Student: The target is a MORN repeat protein from Nocardia: MTGSEPIDVDDPDADMSNEYSQMFYRGERYTGEAVERGTDGTIIGLWTFVDGFEEGPSKSWYPDGAPKHTGMVARNRPVGEWREWYPDGRLQEVSVFDGPGKLVSRKKWDENGVLIDEIPRTGQPDAAGGAGEQGV

The starting nanobody, numbered sequentially, is: QVQLVESGGGLVQPGRSLRLSCAASGYDISTQLVAWYRQAPGKQRELVASIIYGGRISYADSVKGRFTISRDNGKNTVYLQMNSLKPEDTAVYYCNVVYDNYWGQGTQVTVSS

Backbone model:
Amino acid sequence: MTGSEPIDVDDPDADMSNEYSQMFYRGERYTGEAVERGTDGTIIGLWTFVDGFEEGPSKSWYPDGAPKHTGMVARNRPVGEWREWYPDGRLQEVSVFDGPGKLVSRKKWDENGVLIDEIPRTGQPDAAGGAGEQGV
Amino acid sequence: QVQLVESGGGLVQPGRSLRLSCAASGYDISTQLVAWYRQAPGKQRELVASIIYGGRISYADSVKGRFTISRDNGKNTVYLQMNSLKPEDTAVYYCNVVYDNYWGQGTQVTVSS
Repeated sequence: MTGSEPIDVDDPDADMSNEYSQMFYRGERYTGEAVERGTDGTIIGLWTFVDGFEEGPSKSWYPDGAPKHTGMVARNRPVGEWREWYPDGRLQEVSVFDGPGKLVSRKKWDENGVLIDEIPRTGQPDAAGGAGEQGV
Repeated sequence: QVQLVESGGGLVQPGRSLRLSCAASGYDISTQLVAWYRQAPGKQRELVASIIYGGRISYADSVKGRFTISRDNGKNTVYLQMNSLKPEDTAVYYCNVVYDNYWGQGTQVTVSS
């Protein structure tokens, strides 16, 4: 059968205060979903655990229900495509991971849609060998 | 060579604030699971707060609502804003890149009247 209802991250029986940020529920490694709620009880975050480690979908929302982030996790590390949005629905960041935790590309925009960061970076000064040459 | 350098600790009175910084060199921490730990004399090291790529943040119950973890990717730095400090927050605070097991040397926070 499917597991059980999601636990609340603020549940007094939920404990992530260990060295690898593993979720324990009632003293055992947790498998299942956990939710974060805003002050009005609205779900604002959803995280997925397997054997105490974050594994699977990761999502959050602004209080009005607009998406804030989406992504996938493998054993506490990001994988695949991650997206974040501003409250008005404009894209804030897109990052792509090739294998757990290995960033391949990232783009970030400000609230006006202007690109403010990019990996692989464009126009960044060449720091080849630290020859003391001045960059831009 | 990877280095993590904590700073911002000090002696403060109860109810005051401090902001700790963990600045990295030789390693990009903006894509990593970064955690703040603390250790008081005679106690086990405990997780205080963590931040992962994509913004998931976790706090120990004892600091929730008072401490805020954040990062500045342009400065390759993770912060811990500590408000409403209490004597029981006295400890050495360490930052840690969890899966690559990099640690700073720590910064002392002492909350005392």

Tutor: All structures and binding changes here are a model's predictions, not experimental observations.

Student: What do V98I and Y99F in the binder's CDR3 do?

Tutor: V98 rests on target Y20, while Y99 lies against target N76 and R77, hydrogen bonding to both. Predicted binding is essentially unchanged, so the starting sequence remains the working design. The mutant has no reliable pose to explain why.

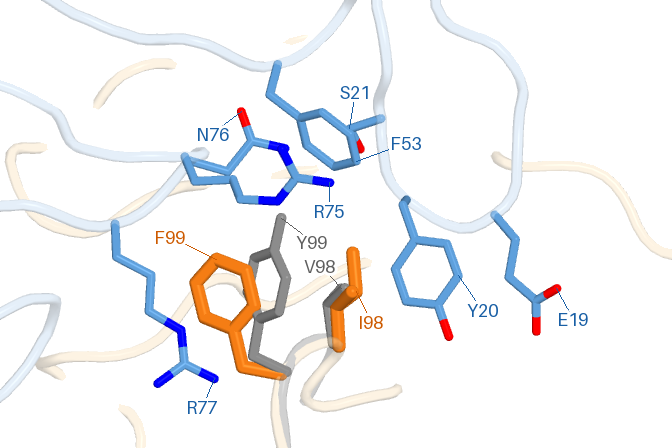
V98I and Y99F overlaid on the earlier pose near Y20, N76 and R77, with old side chains gray, new ones orange and target residues blue. Only one of the repeated predictions is pictured each time, with dashes for its possible hydrogen bonds; only those that persist from model to model count as bonds in the text.

Student: And Y53W with G54Y, in CDR2?

Tutor: Y53 packs against target W82, S95 and F97 and hydrogen bonds to E93 and S95; G54 grazes target H69 and W82. The predicted effect is neutral, so neither is kept. Y54 gains packing and a hydrogen bond to target E54, perhaps offsetting W53's missing hydrogen bonds and CDR3's lost bonds to target R77.

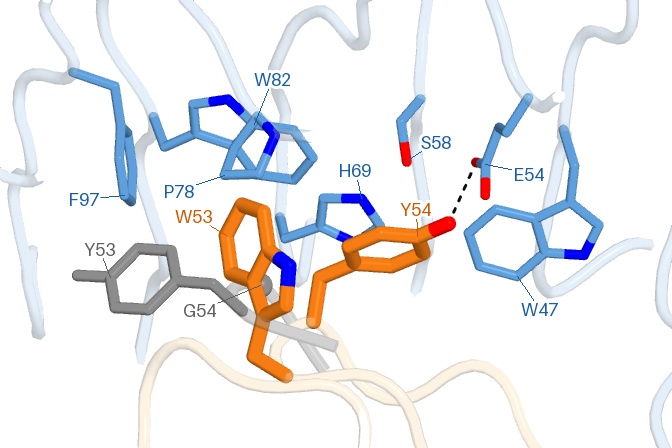
Y53W and G54Y beside target E54, H69, W82 and F97.

Student: What about Y99R and D100N?

Tutor: Y99 contacts target N76 and R77, and D100 forms a salt bridge with R77. Predicted binding is reduced, and both are dropped. No pose is dependable, but making CDR3 more positive beside a target arginine may cause repulsion.

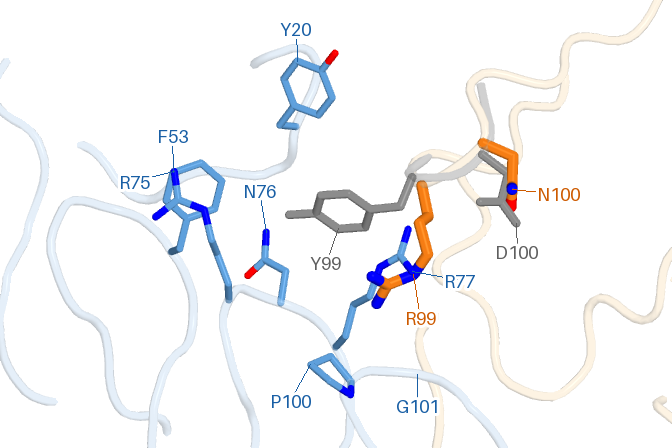
Y99R and D100N overlaid on the earlier pose near target N76 and R77.

Student: How do L33Q in CDR1 and I52V in CDR2 fare?

Tutor: L33 has no steady contact, and I52 only brushes target N76. Predicted binding is greatly improved, making this the working design. Q33 packs on target Y20 and hydrogen bonds to S21, while V52 scarcely touches anything. Binder R56 and S58 gain hydrogen bonds to the backbone of target S21 and M16, though CDR3 loses its bonds to R77. A better polar fit to the M16–S21 loop probably helps, but neither change can take sole credit.

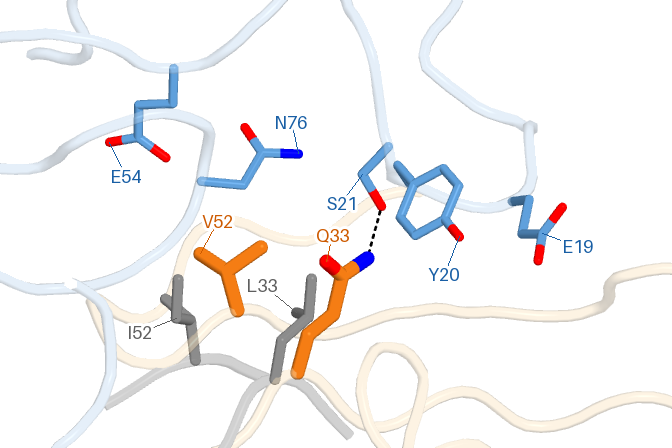
L33Q and I52V near target Y20, S21, E54 and N76.

Student: Then Q32E in CDR1 and Y59I in CDR2?

Tutor: Q32 and Y59 only skim target G101 and S17, respectively. The predicted effect is positive, and both join the working design. Neither new residue makes a firm contact here, so the cause is unclear, although binder Q33 adds a hydrogen bond to the backbone of target E19.

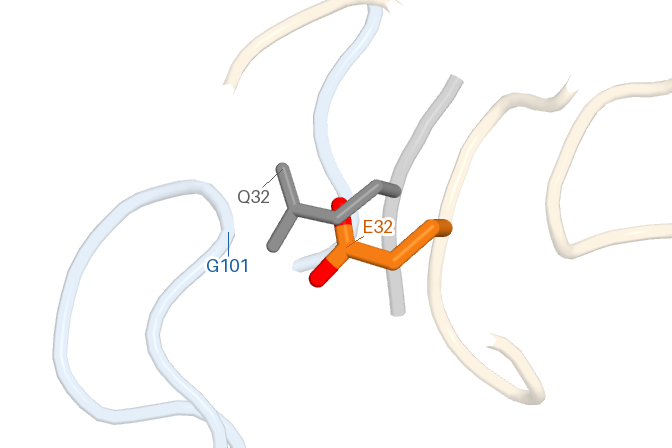
Q32E beside target G101.

Student: What happens with Q33P and Y53F?

Tutor: Q33 contacts target E19, Y20 and S21, and Y53 now rests on target P78, W82 and F97. Predicted binding is sharply reduced, so the working design stands. The pose is uncertain, but proline cannot reproduce glutamine's hydrogen bonds and may distort CDR1. Y53F could contribute too.

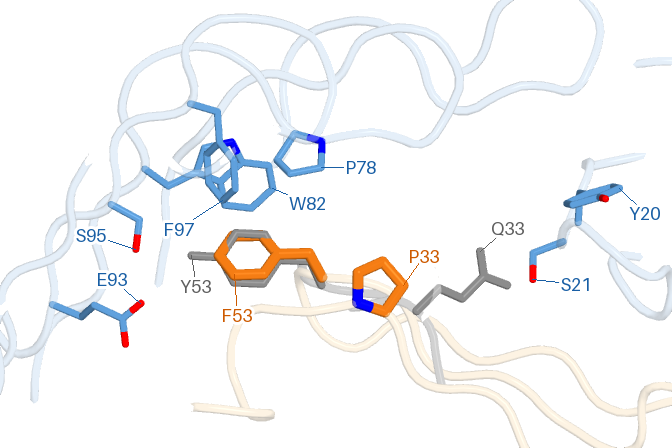
Q33P and Y53F near target Y20, S21, W82 and F97.

Student: And I57V in CDR2 with V98L?

Tutor: I57 grazes target M16, and V98 sits against target Y20. The predicted effect is negative; neither is retained. L98 reaches target E19 as well as Y20, while binder Q33 loses its contacts with both. The longer leucine may crowd it out.

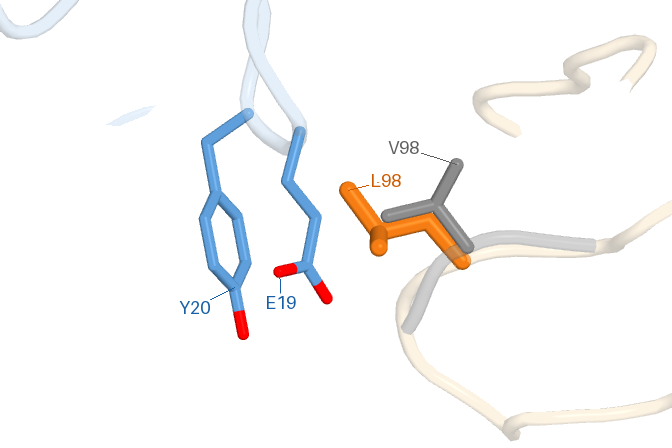
V98L beside target E19 and Y20.

Student: What about S30T in CDR1 with Y53R?

Tutor: S30 hydrogen bonds to target R106, and Y53 lies on target P78, W82 and F97. Predicted binding is improved, and this becomes the working design. R53 stays against W82 and forms salt bridges with target E84 and E93. T30 hydrogen bonds to target K108, which also pairs with binder D28. Matching charges at both patches plausibly helps, though the two changes cannot be separated.

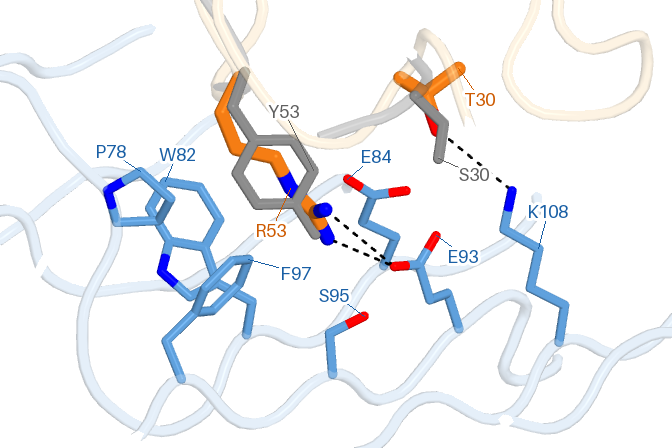
S30T and Y53R among target W82, E84, E93 and K108.

Student: How about R53D with its CDR2 neighbour G55S?

Tutor: R53 holds those salt bridges to target E84 and E93, while G55 just brushes target W47. There is a large negative effect on predicted binding, and both are discarded. No trustworthy pose emerges, but the glutamates would be expected to repel aspartate, and losing glycine may strain the turn.

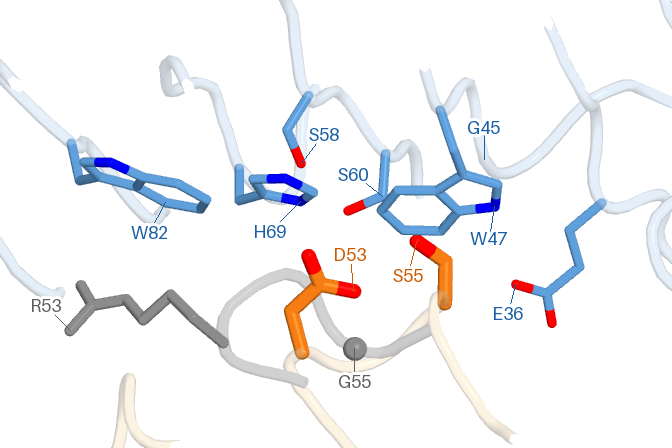
R53D and G55S overlaid on the earlier pose near target W47, H69 and W82.

Student: And D28Y in CDR1 with R53E?

Tutor: D28 forms salt bridges with target R106 and K108, despite lying near the like-charged D117; R53 pairs with target E84 and E93. Predicted binding is much reduced, so neither stays. Y28 packs on target I119, and E53 on target P78, W82 and F97. That packing apparently cannot replace the charge pairs lost at both positions.

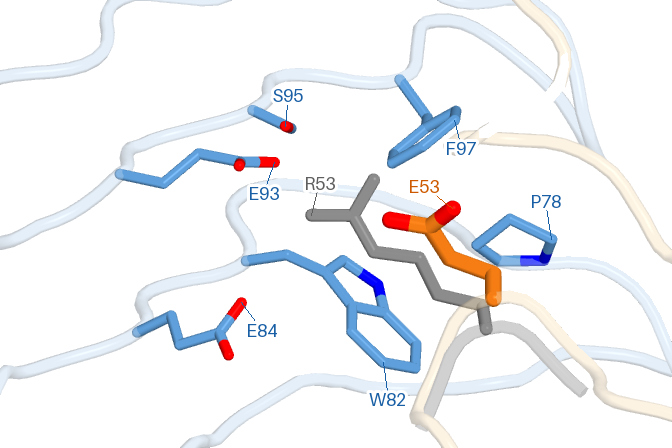
R53E among target W82, E84, E93 and F97.

Student: What do V52P and R56F do in CDR2?

Tutor: V52 lightly touches target S21 and E54. R56 packs on target M16, W47 and F49, hydrogen bonds to the S21 backbone and forms a salt bridge with E54. The predicted effect is strongly negative, and the working design stays. The pose is unresolved, but phenylalanine cannot make those polar contacts, and proline may bend the loop.

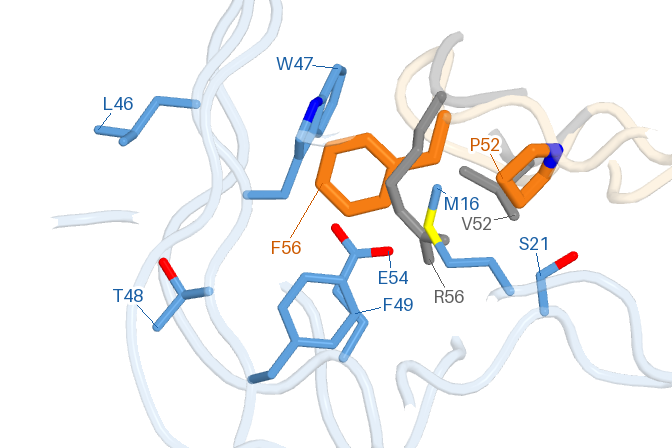
V52P and R56F overlaid on the earlier pose near target S21, W47, F49 and E54.

Student: Then T30S with S58H in CDR2?

Tutor: T30 hydrogen bonds to target K108; binder S58 touches target M16 and hydrogen bonds to its backbone. Predicted binding is greatly reduced, and neither carries forward. S30 has no steady partner, and H58 packs on target M16 and S17 without the hydrogen bond. Losing these polar anchors probably outweighs the added packing.

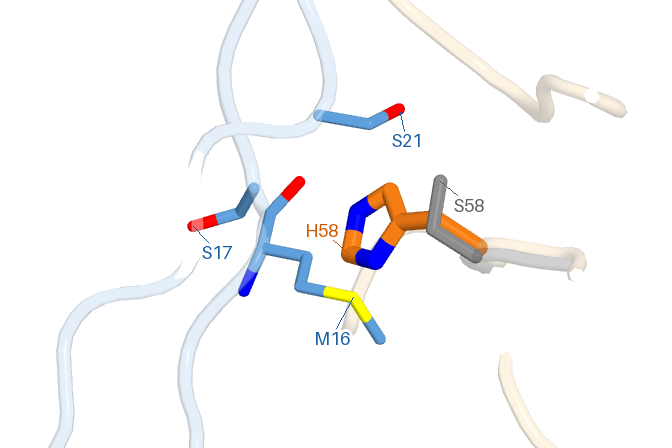
S58H beside target M16, S17 and S21.

Student: What about D28S and R56K?

Tutor: D28 pairs with target R106 and K108, and R56 links target M16, S21, W47, F49 and E54. Both are set aside, as predicted binding is heavily reduced. With no credible pose, I can only infer that serine forfeits the salt bridges, while lysine keeps the charge but lacks arginine's flat, hydrogen-bonding tip.

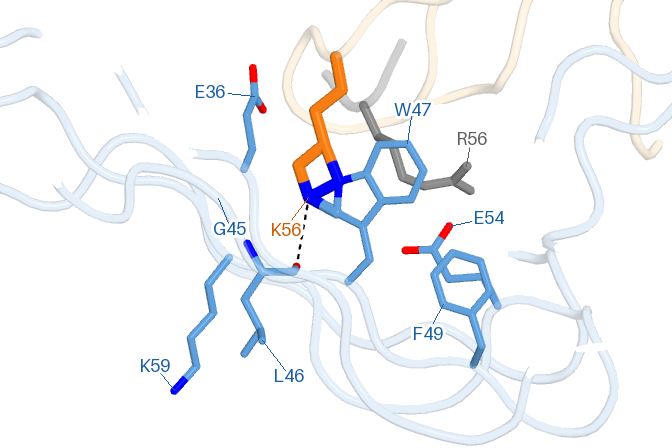
R56K near target W47, F49 and E54.

Student: And S50P in CDR2 with V98H?

Tutor: S50 hydrogen bonds to target S21, and V98 leans on target Y20. The predicted effect is very negative, leaving the working design as it is. The mutant cannot be placed with confidence. Proline removes the hydroxyl and may disrupt the strand, while histidine may be too bulky or polar beside Y20.

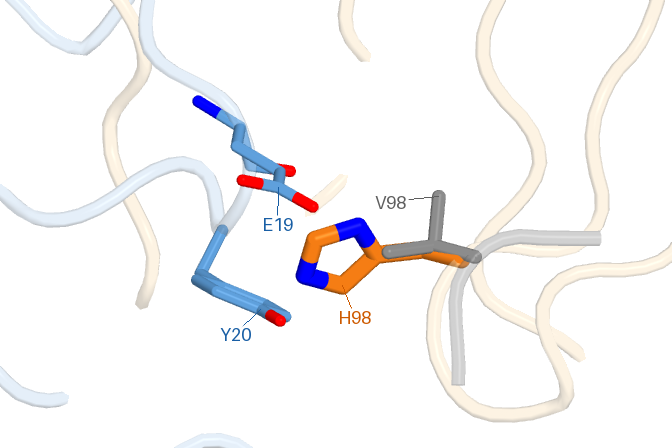
V98H overlaid on the earlier pose near target E19 and Y20.

Student: How does R56K fare with S58F?

Tutor: Binder R56 and S58 hydrogen bond to the backbone of target S21 and M16, respectively, and R56 also engages W47, F49 and E54. Predicted binding is far reduced, so both are left out. The pose is doubtful, but phenylalanine cannot supply serine's hydrogen bond. Lysine again looks a poor substitute, though it never appears alone.

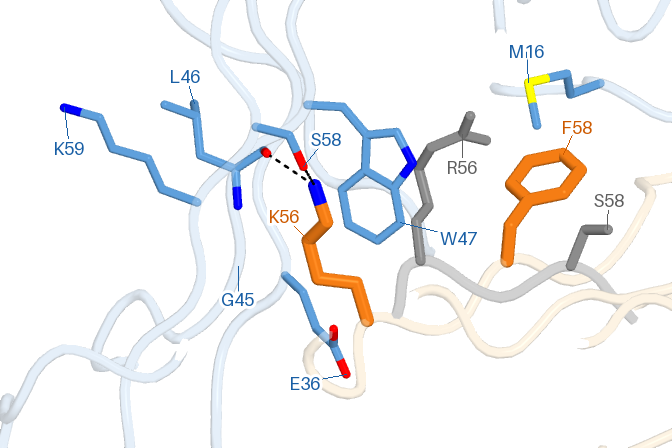
R56K and S58F near target M16 and W47.

Student: And T30A with G54R?

Tutor: T30 hydrogen bonds to target K108, and G54's backbone to target H69. The predicted effect is strongly negative, and neither is adopted. R54 makes new contacts, including a salt bridge with target E54, but the pose shifts: A30 only grazes target R106, and binder D28 loses its bridge to K108. The gains seem to cost CDR1 its grip. Bulk alone is an unlikely explanation, since tyrosine was tolerated here in an earlier design.

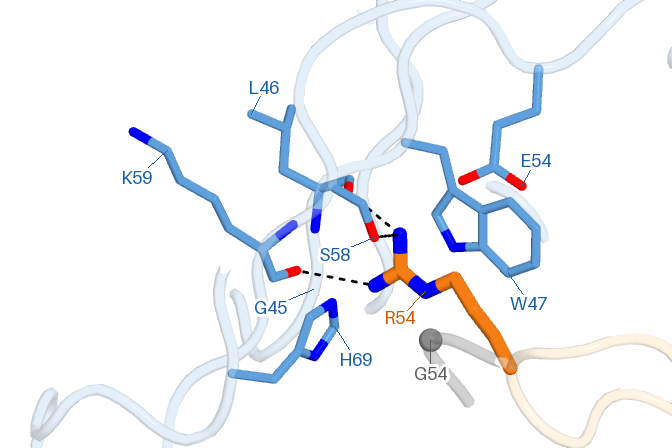
G54R among target W47, E54, K59 and H69.

Student: Which design is best overall?

Tutor: The one carrying S30T, Q32E, L33Q, I52V, Y53R and Y59I. Its modelled interface is confident, and its predicted binding is greatly improved over the start: QVQLVESGGGLVQPGRSLRLSCAASGYDITTEQVAWYRQAPGKQRELVASIVRGGRISIADSVKGRFTISRDNGKNTVYLQMNSLKPEDTAVYYCNVVYDNYWGQGTQVTVSS

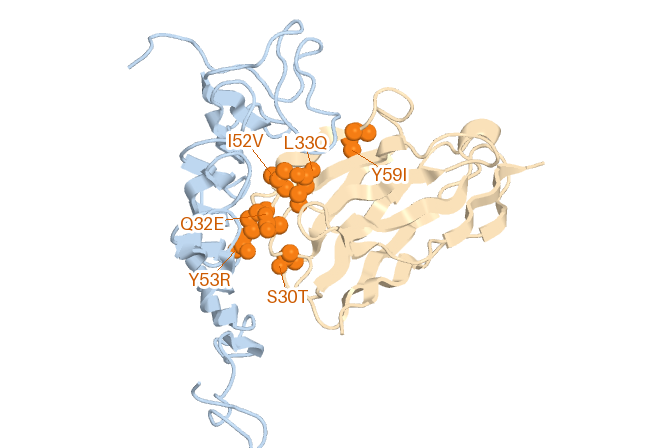
The final complex, with the target pale blue, the binder pale orange and side chains differing from the start as orange spheres.

Student: So what does this target want from a binder?

Tutor: The predictions favor matched charges and well-placed hydrogen bonds, though the paired changes leave individual contributions uncertain. In CDR2, they favor arginine at 53, against target W82 and paired with E84 and E93, and arginine at 56, against target W47 and F49 and paired with E54. In CDR1, acidic D28 and hydroxyl-bearing T30 suit the target's basic R106 and K108, while E32 ends up paired with target R77. The target's M16–S21 loop suits polar partners, namely binder Q33, S50 and S58, with compact V98 and aromatic Y99 against target Y20.

The predictions argue against acids at binder position 53, replacing D28 or R56, arginine at 54, large rings at 58, leucine or histidine at 98, a more positive CDR3, and proline at 33, 50 or 52. Extra packing is not expected to make up for lost salt bridges and hydrogen bonds at the main anchors.